The target is an 8-oxo-dGTP diphosphatase from an Omnitrophica bacterium: MKSATAGVIWDQDQVLIAKRRKDEYWEFPGGKIEPGESAQECLIREIREELSISIRIEEYLARIQGRFRGRDMDLHAFHAVWVAGDLDLSVHTEVRRIDPLELPQYRFIHEDREIVKIIKP

The starting design is an 88-residue minibinder: MKKEFKLKVNGIDFEISYPKRKPYKFVSVQFPDGEPVIILLEKDKPREEPKAVLLAHFKFSLEKLGKLLEEESEELAEKILDEIEKND

Predicted starting complex, target first:
Amino acid sequence: MKSATAGVIWDQDQVLIAKRRKDEYWEFPGGKIEPGESAQECLIREIREELSISIRIEEYLARIQGRFRGRDMDLHAFHAVWVAGDLDLSVHTEVRRIDPLELPQYRFIHEDREIVKIIKP
Amino acid sequence: MKKEFKLKVNGIDFEISYPKRKPYKFVSVQFPDGEPVIILLEKDKPREEPKAVLLAHFKFSLEKLGKLLEEESEELAEKILDEIEKND
């Protein structure tokens, strides 16, 4: 089982969401943890690679475990803030800064719907 | 494994560590009263770029902690980069 990360990234009072090119669902951006890398390092690296920005991890939000085809998935979600850089997308078709109250209007990938539930209430 | 060093700026002790990882260099800056700040510095960039990243992170910490002046943040950033470059 390979663990992954997701970032709830804040620009002041707005949260970043990213539209996936592959299936056009929305996600909180992140990626799979590489060997020798902490979850925090993974998230920071993935965000730099995918969005070209520097973030600061503020808080571990949740560990979300899921199951498909009999295998567990293991997702580590963090609160983070946008500290530096300008968006330049390499893998997503769109990024939006939204008011968290708008989150239910978006079609998220399965795992990230659990993140929406946690941060919405 | 990782490199660790300590710096003192304006009487405040900071602990810095970074694991060896290419092409990125992750620097952990331990402030006295909090969780470490993990900062990604890209390798092989003009020094002004990683310095600007460090200063942006320190400015955010200043707003929360109220402890460093802009000049002290410059000193901390320069010292971190000096140590990293000396060990590379």
């Amino acid at each position: 089982m390979k663990s992954a990360t997701a970032g709830v990234i804040w620009d002041q009072d707005q949260v970043l969401i990213a539209k996936r090119r592959k299936d056009e669902y929305w996600e909180f951006p992140g990626g799979k943890i590489e060997p020798g890398e902490s979850a925090q390092e993974c998230l920071i690296r993935e965000i730099r690679e995918e969005l070209s920005i520097s973030i600061r991890i503020e808080e571990y939000l949740a560990r979300i475990q899921g199951r498909f085809r009999g295998r567990d998935m293991d997702l580590h979600a963090f609160h983070a803030v946008w500290v530096a850089g300008d968006l330049d997308l390499s893998v997503h078709t769109e990024v939006r800064r939204i008011d968290p109250l708008e989150l239910p209007q978006y079609r998220f990938i399965h795992e990230d719907r659990e993140i929406v539930k946690i941060i919405k209430p | 494994m990782k490199k660790e060093f300590k710096l003192k700026v304006n009487g405040i002790d900071f602990e810095i560590s970074y694991p060896k990882r290419k092409p990125y260099k992750f620097v952990s800056v331990q402030f006295p009263d909090g969780e470490p700040v993990i900062i990604l510095l890209e390798k092989d960039k003009p020094r002004e770029e990683p310095k600007a990243v460090l200063l942006a992170h320190f400015k955010f910490s200043l707003e929360k902690l109220g402890k460093l002046l802009e000049e002290e943040s410059e000193e901390l950033a320069e010292k971190i980069l000096d140590e990293i470059e000396k060990n590379d």

The site spans a target helix carrying E41, I44, R45 and R48, a nearby loop around E37, and strands carrying S54, R56, V81 and V83. The binder's sheet meets the helix through Y24, F26, I38, L40 and E42, while its first helix faces the strands with H57, F60, S61 and K64. All structures and binding effects here are computed, and none has been tested experimentally.

## Step 1: Positions 40, 42 and 64

L40I/E42A/K64Y is expected to hurt. In the starting design, binder L40 rests on target I44 and R48, while binder E42 and K64 form salt bridges with target R48 and E58. Removing these charge pairs may be the problem, but the variant has no reliable placement to inspect.

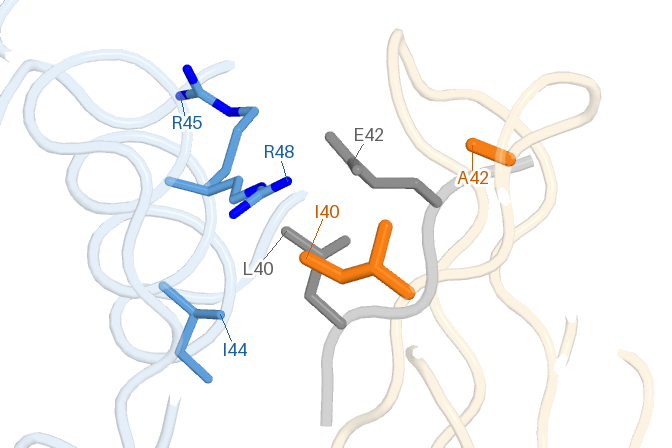
L40I/E42A overlaid on the earlier pose near target I44, R45 and R48, with old side chains gray, new ones orange and target residues blue. Each close-up shows one of several predicted models, with close polar atoms joined by dashes; the discussion ignores those that don't recur across predictions.

## Step 2: Positions 42, 60 and 64

E42N/F60Y/K64R is also expected to hurt, and its binding mode is uncertain. Arginine keeps the charge at binder position 64, but asparagine cannot form a salt bridge with target R48. Tyrosine adds a hydroxyl to a ring that lay against target R56, E58 and V81.

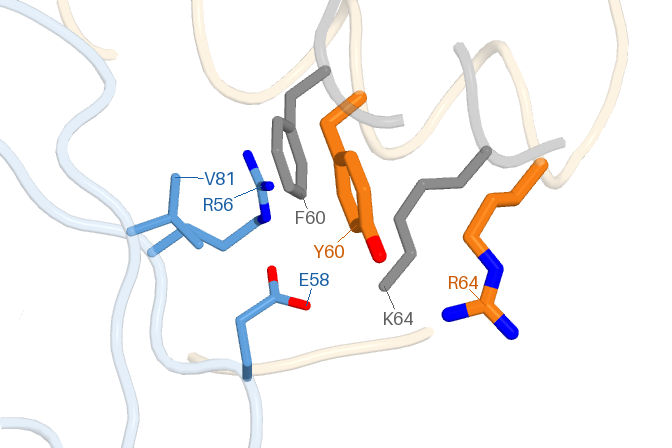
F60Y/K64R beside target R56, E58 and V81.

## Step 3: Positions 40 and 60

With L40P/F60Y, binding is expected to suffer. No dependable pose emerges. Proline lacks a backbone NH and may distort the binder strand facing target I44 and R48, though the tyrosine could contribute too.

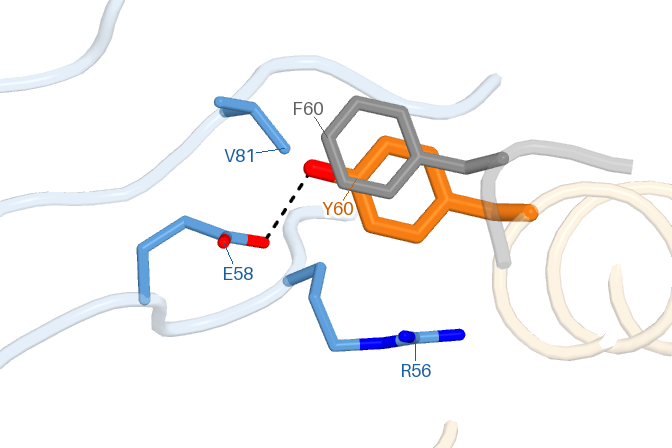
F60Y beside target R56, E58 and V81.

## Step 4: Positions 19, 31 and 52

P19K/F31L/A52K is expected to help greatly, and becomes the current lead. Binder P19 only grazed target E41, whereas lysine forms a salt bridge with it and a hydrogen bond to the backbone of target G36. That is the likeliest source of the gain, although the substitutions arrive together.

Binder L31 just brushes target R56, and position 52 stays out of contact. Elsewhere, binder L40 picks up target R45 and binder I38 loses target Q40.

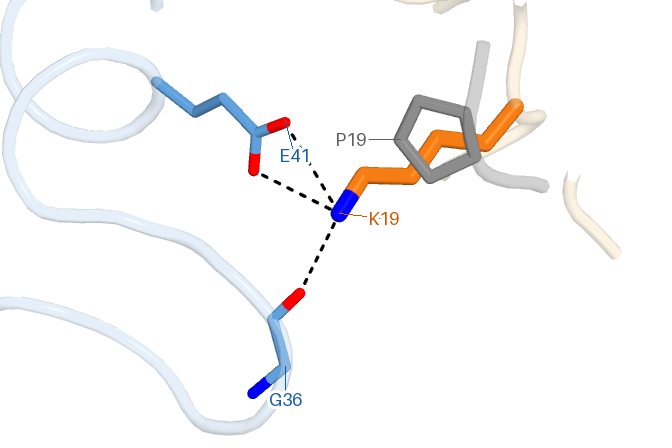
P19K with target G36 and E41.

## Step 5: Positions 21 and 40

R21K/L40Q is expected to hurt badly, leaving no trustworthy pose. In the current lead, binder R21 pairs with target E34 and E37 and hydrogen-bonds to the backbone of target P35. Lysine keeps the charge but may not reproduce that network. Glutamine puts a polar amide where leucine covered target I44, R45 and R48.

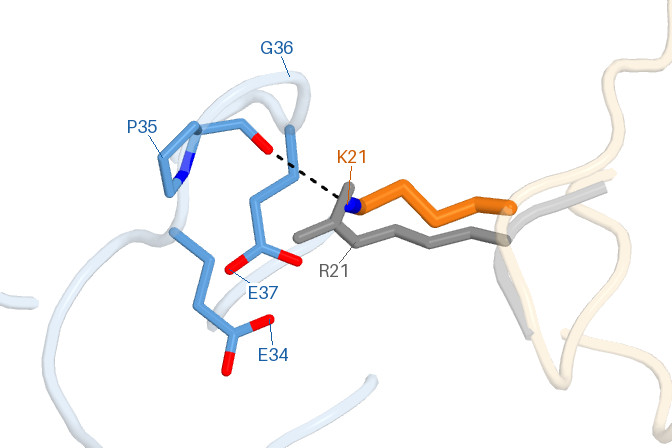
R21K beside target E34, P35, G36 and E37.

## Step 6: Positions 24 and 42

A large setback is expected from Y24W/E42G. Tryptophan keeps the tyrosine's packing on target R45 and E49, still hydrogen-bonds to E49, and also reaches R48. Glycine, however, gives up the salt bridge to target R48, and binder F26 slips off target I44. These losses seem to outweigh the larger ring's extra reach.

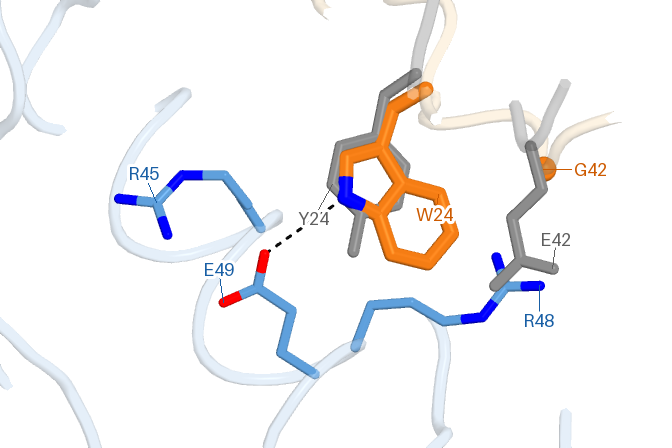
Y24W/E42G with target R45, R48 and E49.

## Step 7: Positions 42 and 56

E42D/A56D is expected to hurt substantially. Aspartate at binder position 42 loses the salt bridge to target R48, perhaps because it is shorter. At binder position 56, where alanine skimmed target V83 and A84, the new aspartate pairs with target R56 and packs against V83.

The binder also shifts. It gains contacts with target Q40, R45 and S54, but its F26, H57 and F60 leave target I44, V83 and V81, respectively. A new salt bridge apparently cannot offset the disruption.

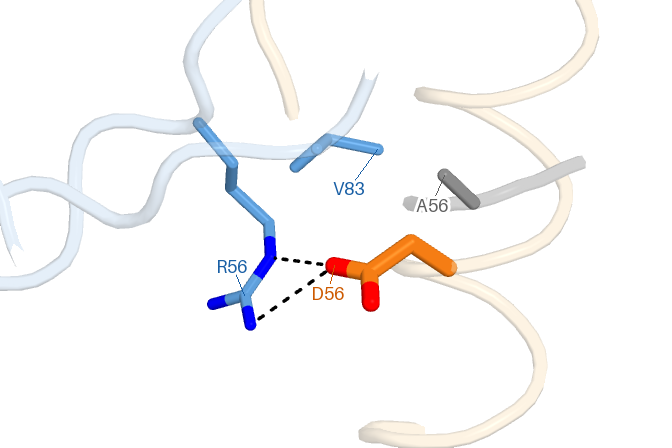
A56D with target R56 and V83, the old binder overlaid on the new pose.

## Step 8: Positions 21 and 60

The pair R21E/F60L is expected to hurt. Glutamate replaces the arginine's salt bridges with a negative charge near target E37 and E41, where repulsion is likely. At binder position 60, phenylalanine now sits on target V81 and V83, but leucine touches R56 instead. Binder K64 regains its salt bridge with target E58, without rescuing the variant.

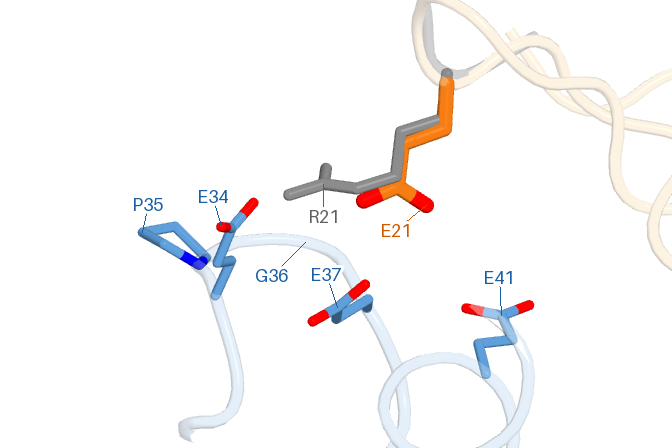
R21E with target E34, P35, G36, E37 and E41.

## Step 9: Positions 19, 57 and 60

K19M/H57F/F60K is expected to hurt severely, and cannot be placed with confidence. Methionine removes the charge that paired with target E41. Phenylalanine cannot keep the histidine's hydrogen bond to target S54, and lysine brings charge to the spot facing target V81 and V83. Their separate effects are unresolved.

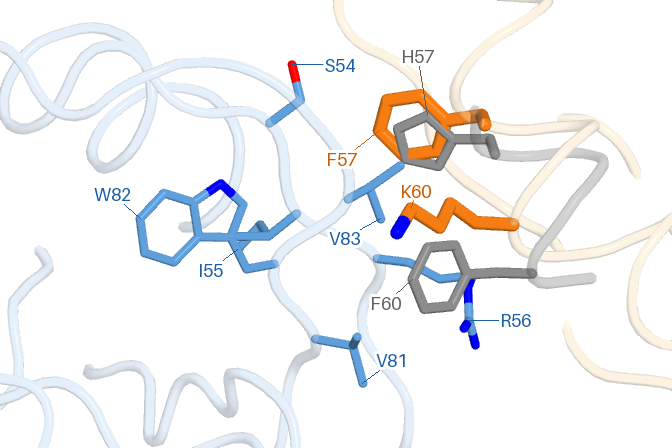
H57F/F60K beside target S54, I55, R56, V81, W82 and V83.

## Step 10: Positions 38 and 60

For I38T/F60S, the expected harm is large. Binder I38 covered target I44, and binder F60 covered target V81 and V83. Smaller, polar side chains probably weaken both hydrophobic patches, though the resulting pose is too uncertain to confirm it.

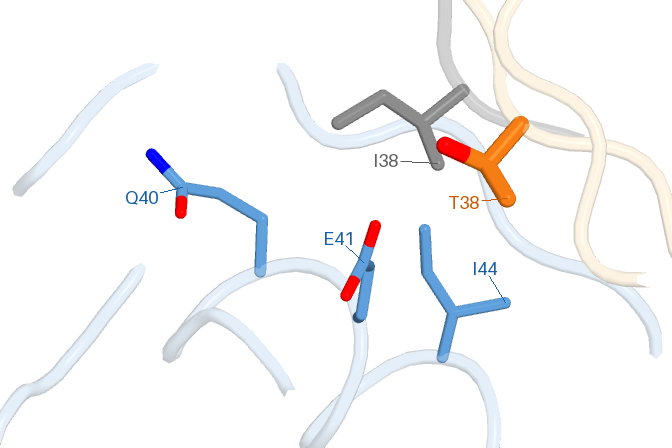
I38T overlaid on the earlier pose near target Q40, E41 and I44.

## Step 11: Positions 26 and 57

F26R/H57F is expected to hurt considerably, with no settled binding mode. Binder F26 lay against target E41 and I44, and arginine may be a poor cover for the isoleucine. Binder position 57 again loses its ability to hydrogen-bond to target S54, so this step alone cannot assign blame.

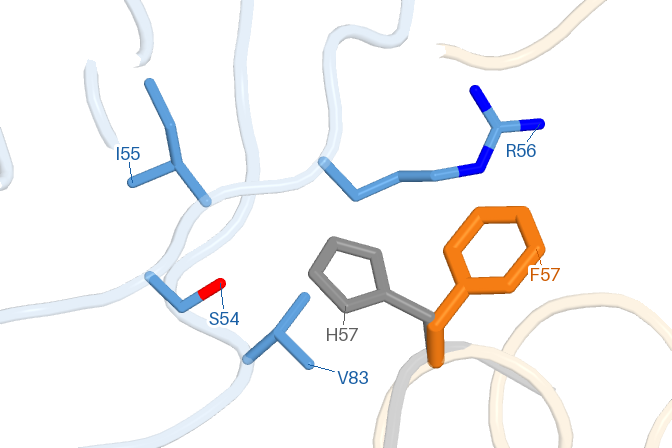
H57F overlaid on the earlier pose near target S54, I55, R56 and V83.

## Step 12: Positions 19 and 36

K19F/P36A is expected to hurt. Phenylalanine still touches target E41, but forms neither the salt bridge nor the hydrogen bond to target G36. Binder P36 had only a faint contact with target R56, which alanine drops, so the missing lysine is the likelier cause.

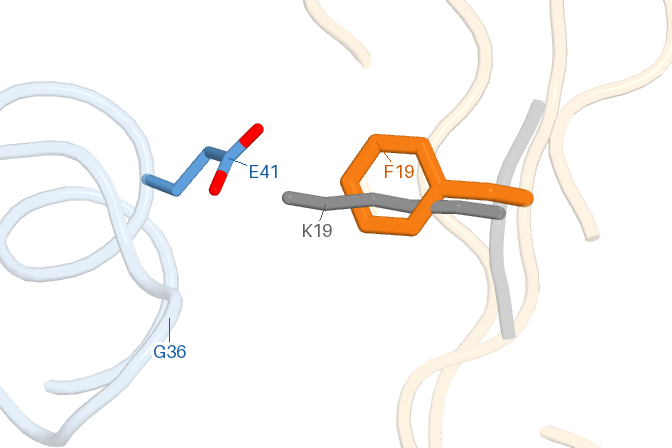
K19F with target G36 and E41.

## Step 13: Positions 19, 24 and 40

Binding is expected to suffer heavily with K19Y/Y24F/L40F, which yields no credible pose. The binder loses the charge facing target E41 and the hydroxyl that bonded to target E49. A bulkier residue at binder position 40 may also crowd target I44, R45 and R48.

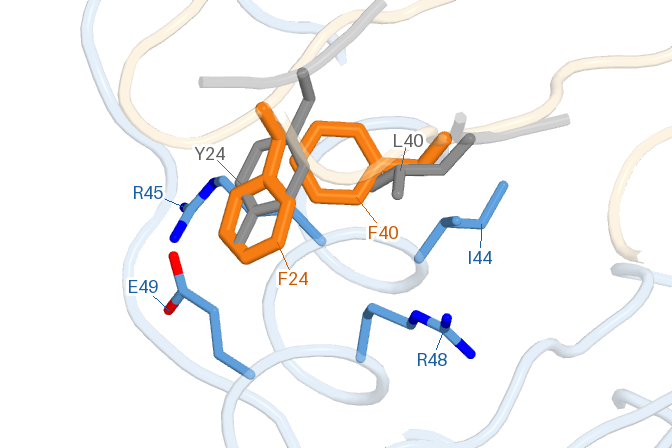
Y24F/L40F beside target I44, R45, R48 and E49.

## Step 14: Positions 25 and 57

K25T/H57F is expected to help, and takes over as the current lead. Binder position 25 makes no lasting target contact before or after. At binder position 57, phenylalanine gives up the hydrogen bond but packs against target S54, I55, R56 and V83, with I55 a new partner. Binder F26 loosens from target I44.

Broader nonpolar packing plausibly explains the gain. It also suggests that the companion substitutions caused the trouble in steps 9 and 11.

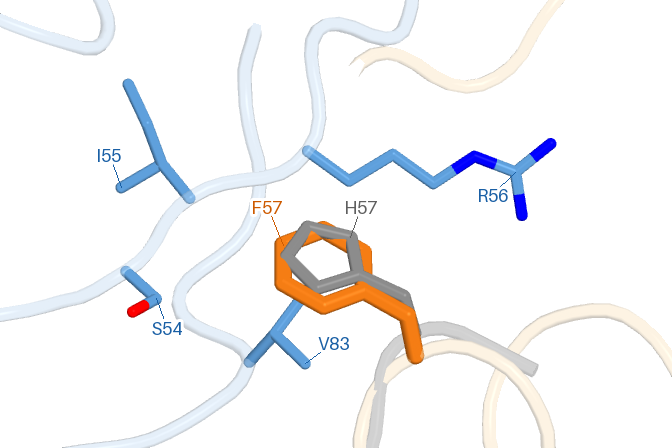
H57F with target S54, I55, R56 and V83.

## Step 15: Positions 61 and 69

S61D/L69N is expected to help as well, making it the current lead. Binder S61 hydrogen-bonded to target R56, while aspartate packs against that arginine and forms a salt bridge. Binder L40 also gains contact with target R48. Position 69 remains off the interface, so the charge pair is the more probable explanation.

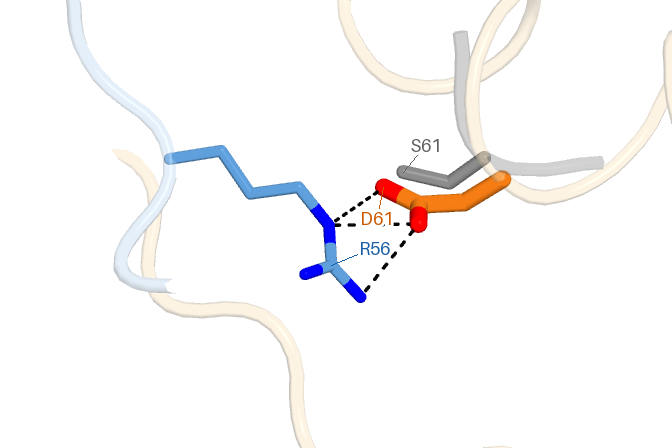
S61D with target R56.

## Step 16: Positions 26 and 38

F26L/I38D is expected to hurt. Both original side chains touch target I44 in the current lead. Leucine retains only target E41, and aspartate scarcely reaches target I44 and I55. Binder K19 also loses its hydrogen bond to target G36. Poorer coverage of I44 is a likely cost.

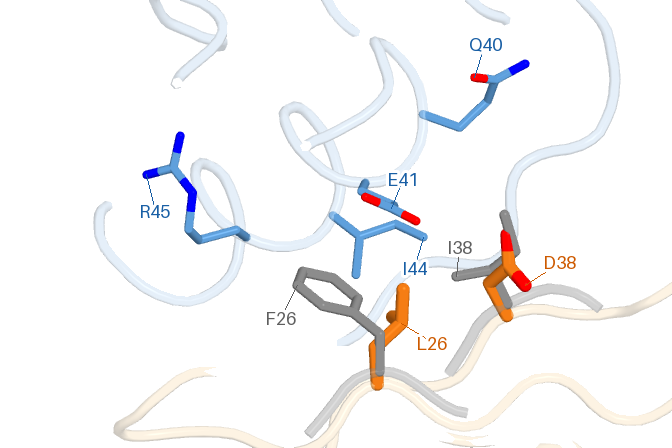
F26L/I38D with target Q40, E41, I44 and R45.

## Step 17: Positions 26 and 61

F26K/D61R is expected to hurt sharply, and its placement is unreliable. Lysine removes the ring from target E41 and I44. Arginine replaces the aspartate paired with target R56, plausibly turning attraction into repulsion.

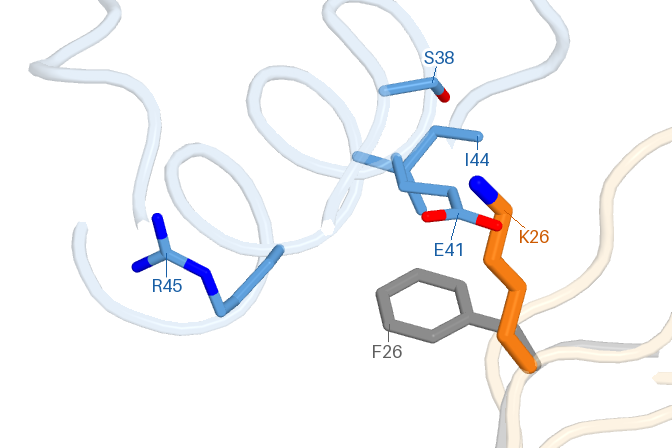
F26K overlaid on the earlier pose near target S38, E41, I44 and R45.

## The resulting design

The best design overall comes from step 15: MKKEFKLKVNGIDFEISYKKRKPYTFVSVQLPDGEPVIILLEKDKPREEPKKVLLAFFKFDLEKLGKLNEEESEELAEKILDEIEKND

It carries P19K/K25T/F31L/A52K/H57F/S61D/L69N, has a confidently modeled interface, and is predicted to bind far better than the start.

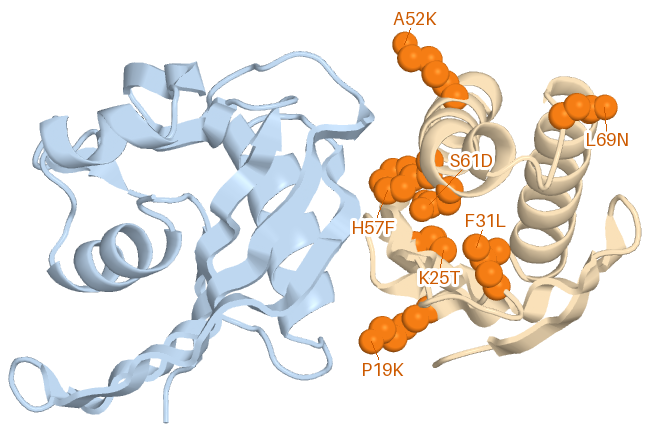
The final complex, with the target pale blue, the binder pale orange and side chains that differ from the start as orange spheres.

## What this target wants

The predictions favor two hydrophobic patches bordered by matched charges. On the target helix, binder F26, I38 and L40 cover I44, while binder Y24 packs on R45 and hydrogen-bonds to E49. On the target strands, binder F57 and F60 cover V83, and binder V37 and F57 rest against R56.

Around these patches, the favored charges are positive at binder K19 and R21, facing target E41 and the E34 loop, and negative at binder E42 and D61, facing target R48 and R56.

The models argue against neutralizing or reversing those charges, shortening E42, or putting small or polar residues at binder positions 26, 38, 40 and 60. Because substitutions always came in groups, these individual preferences remain inferences.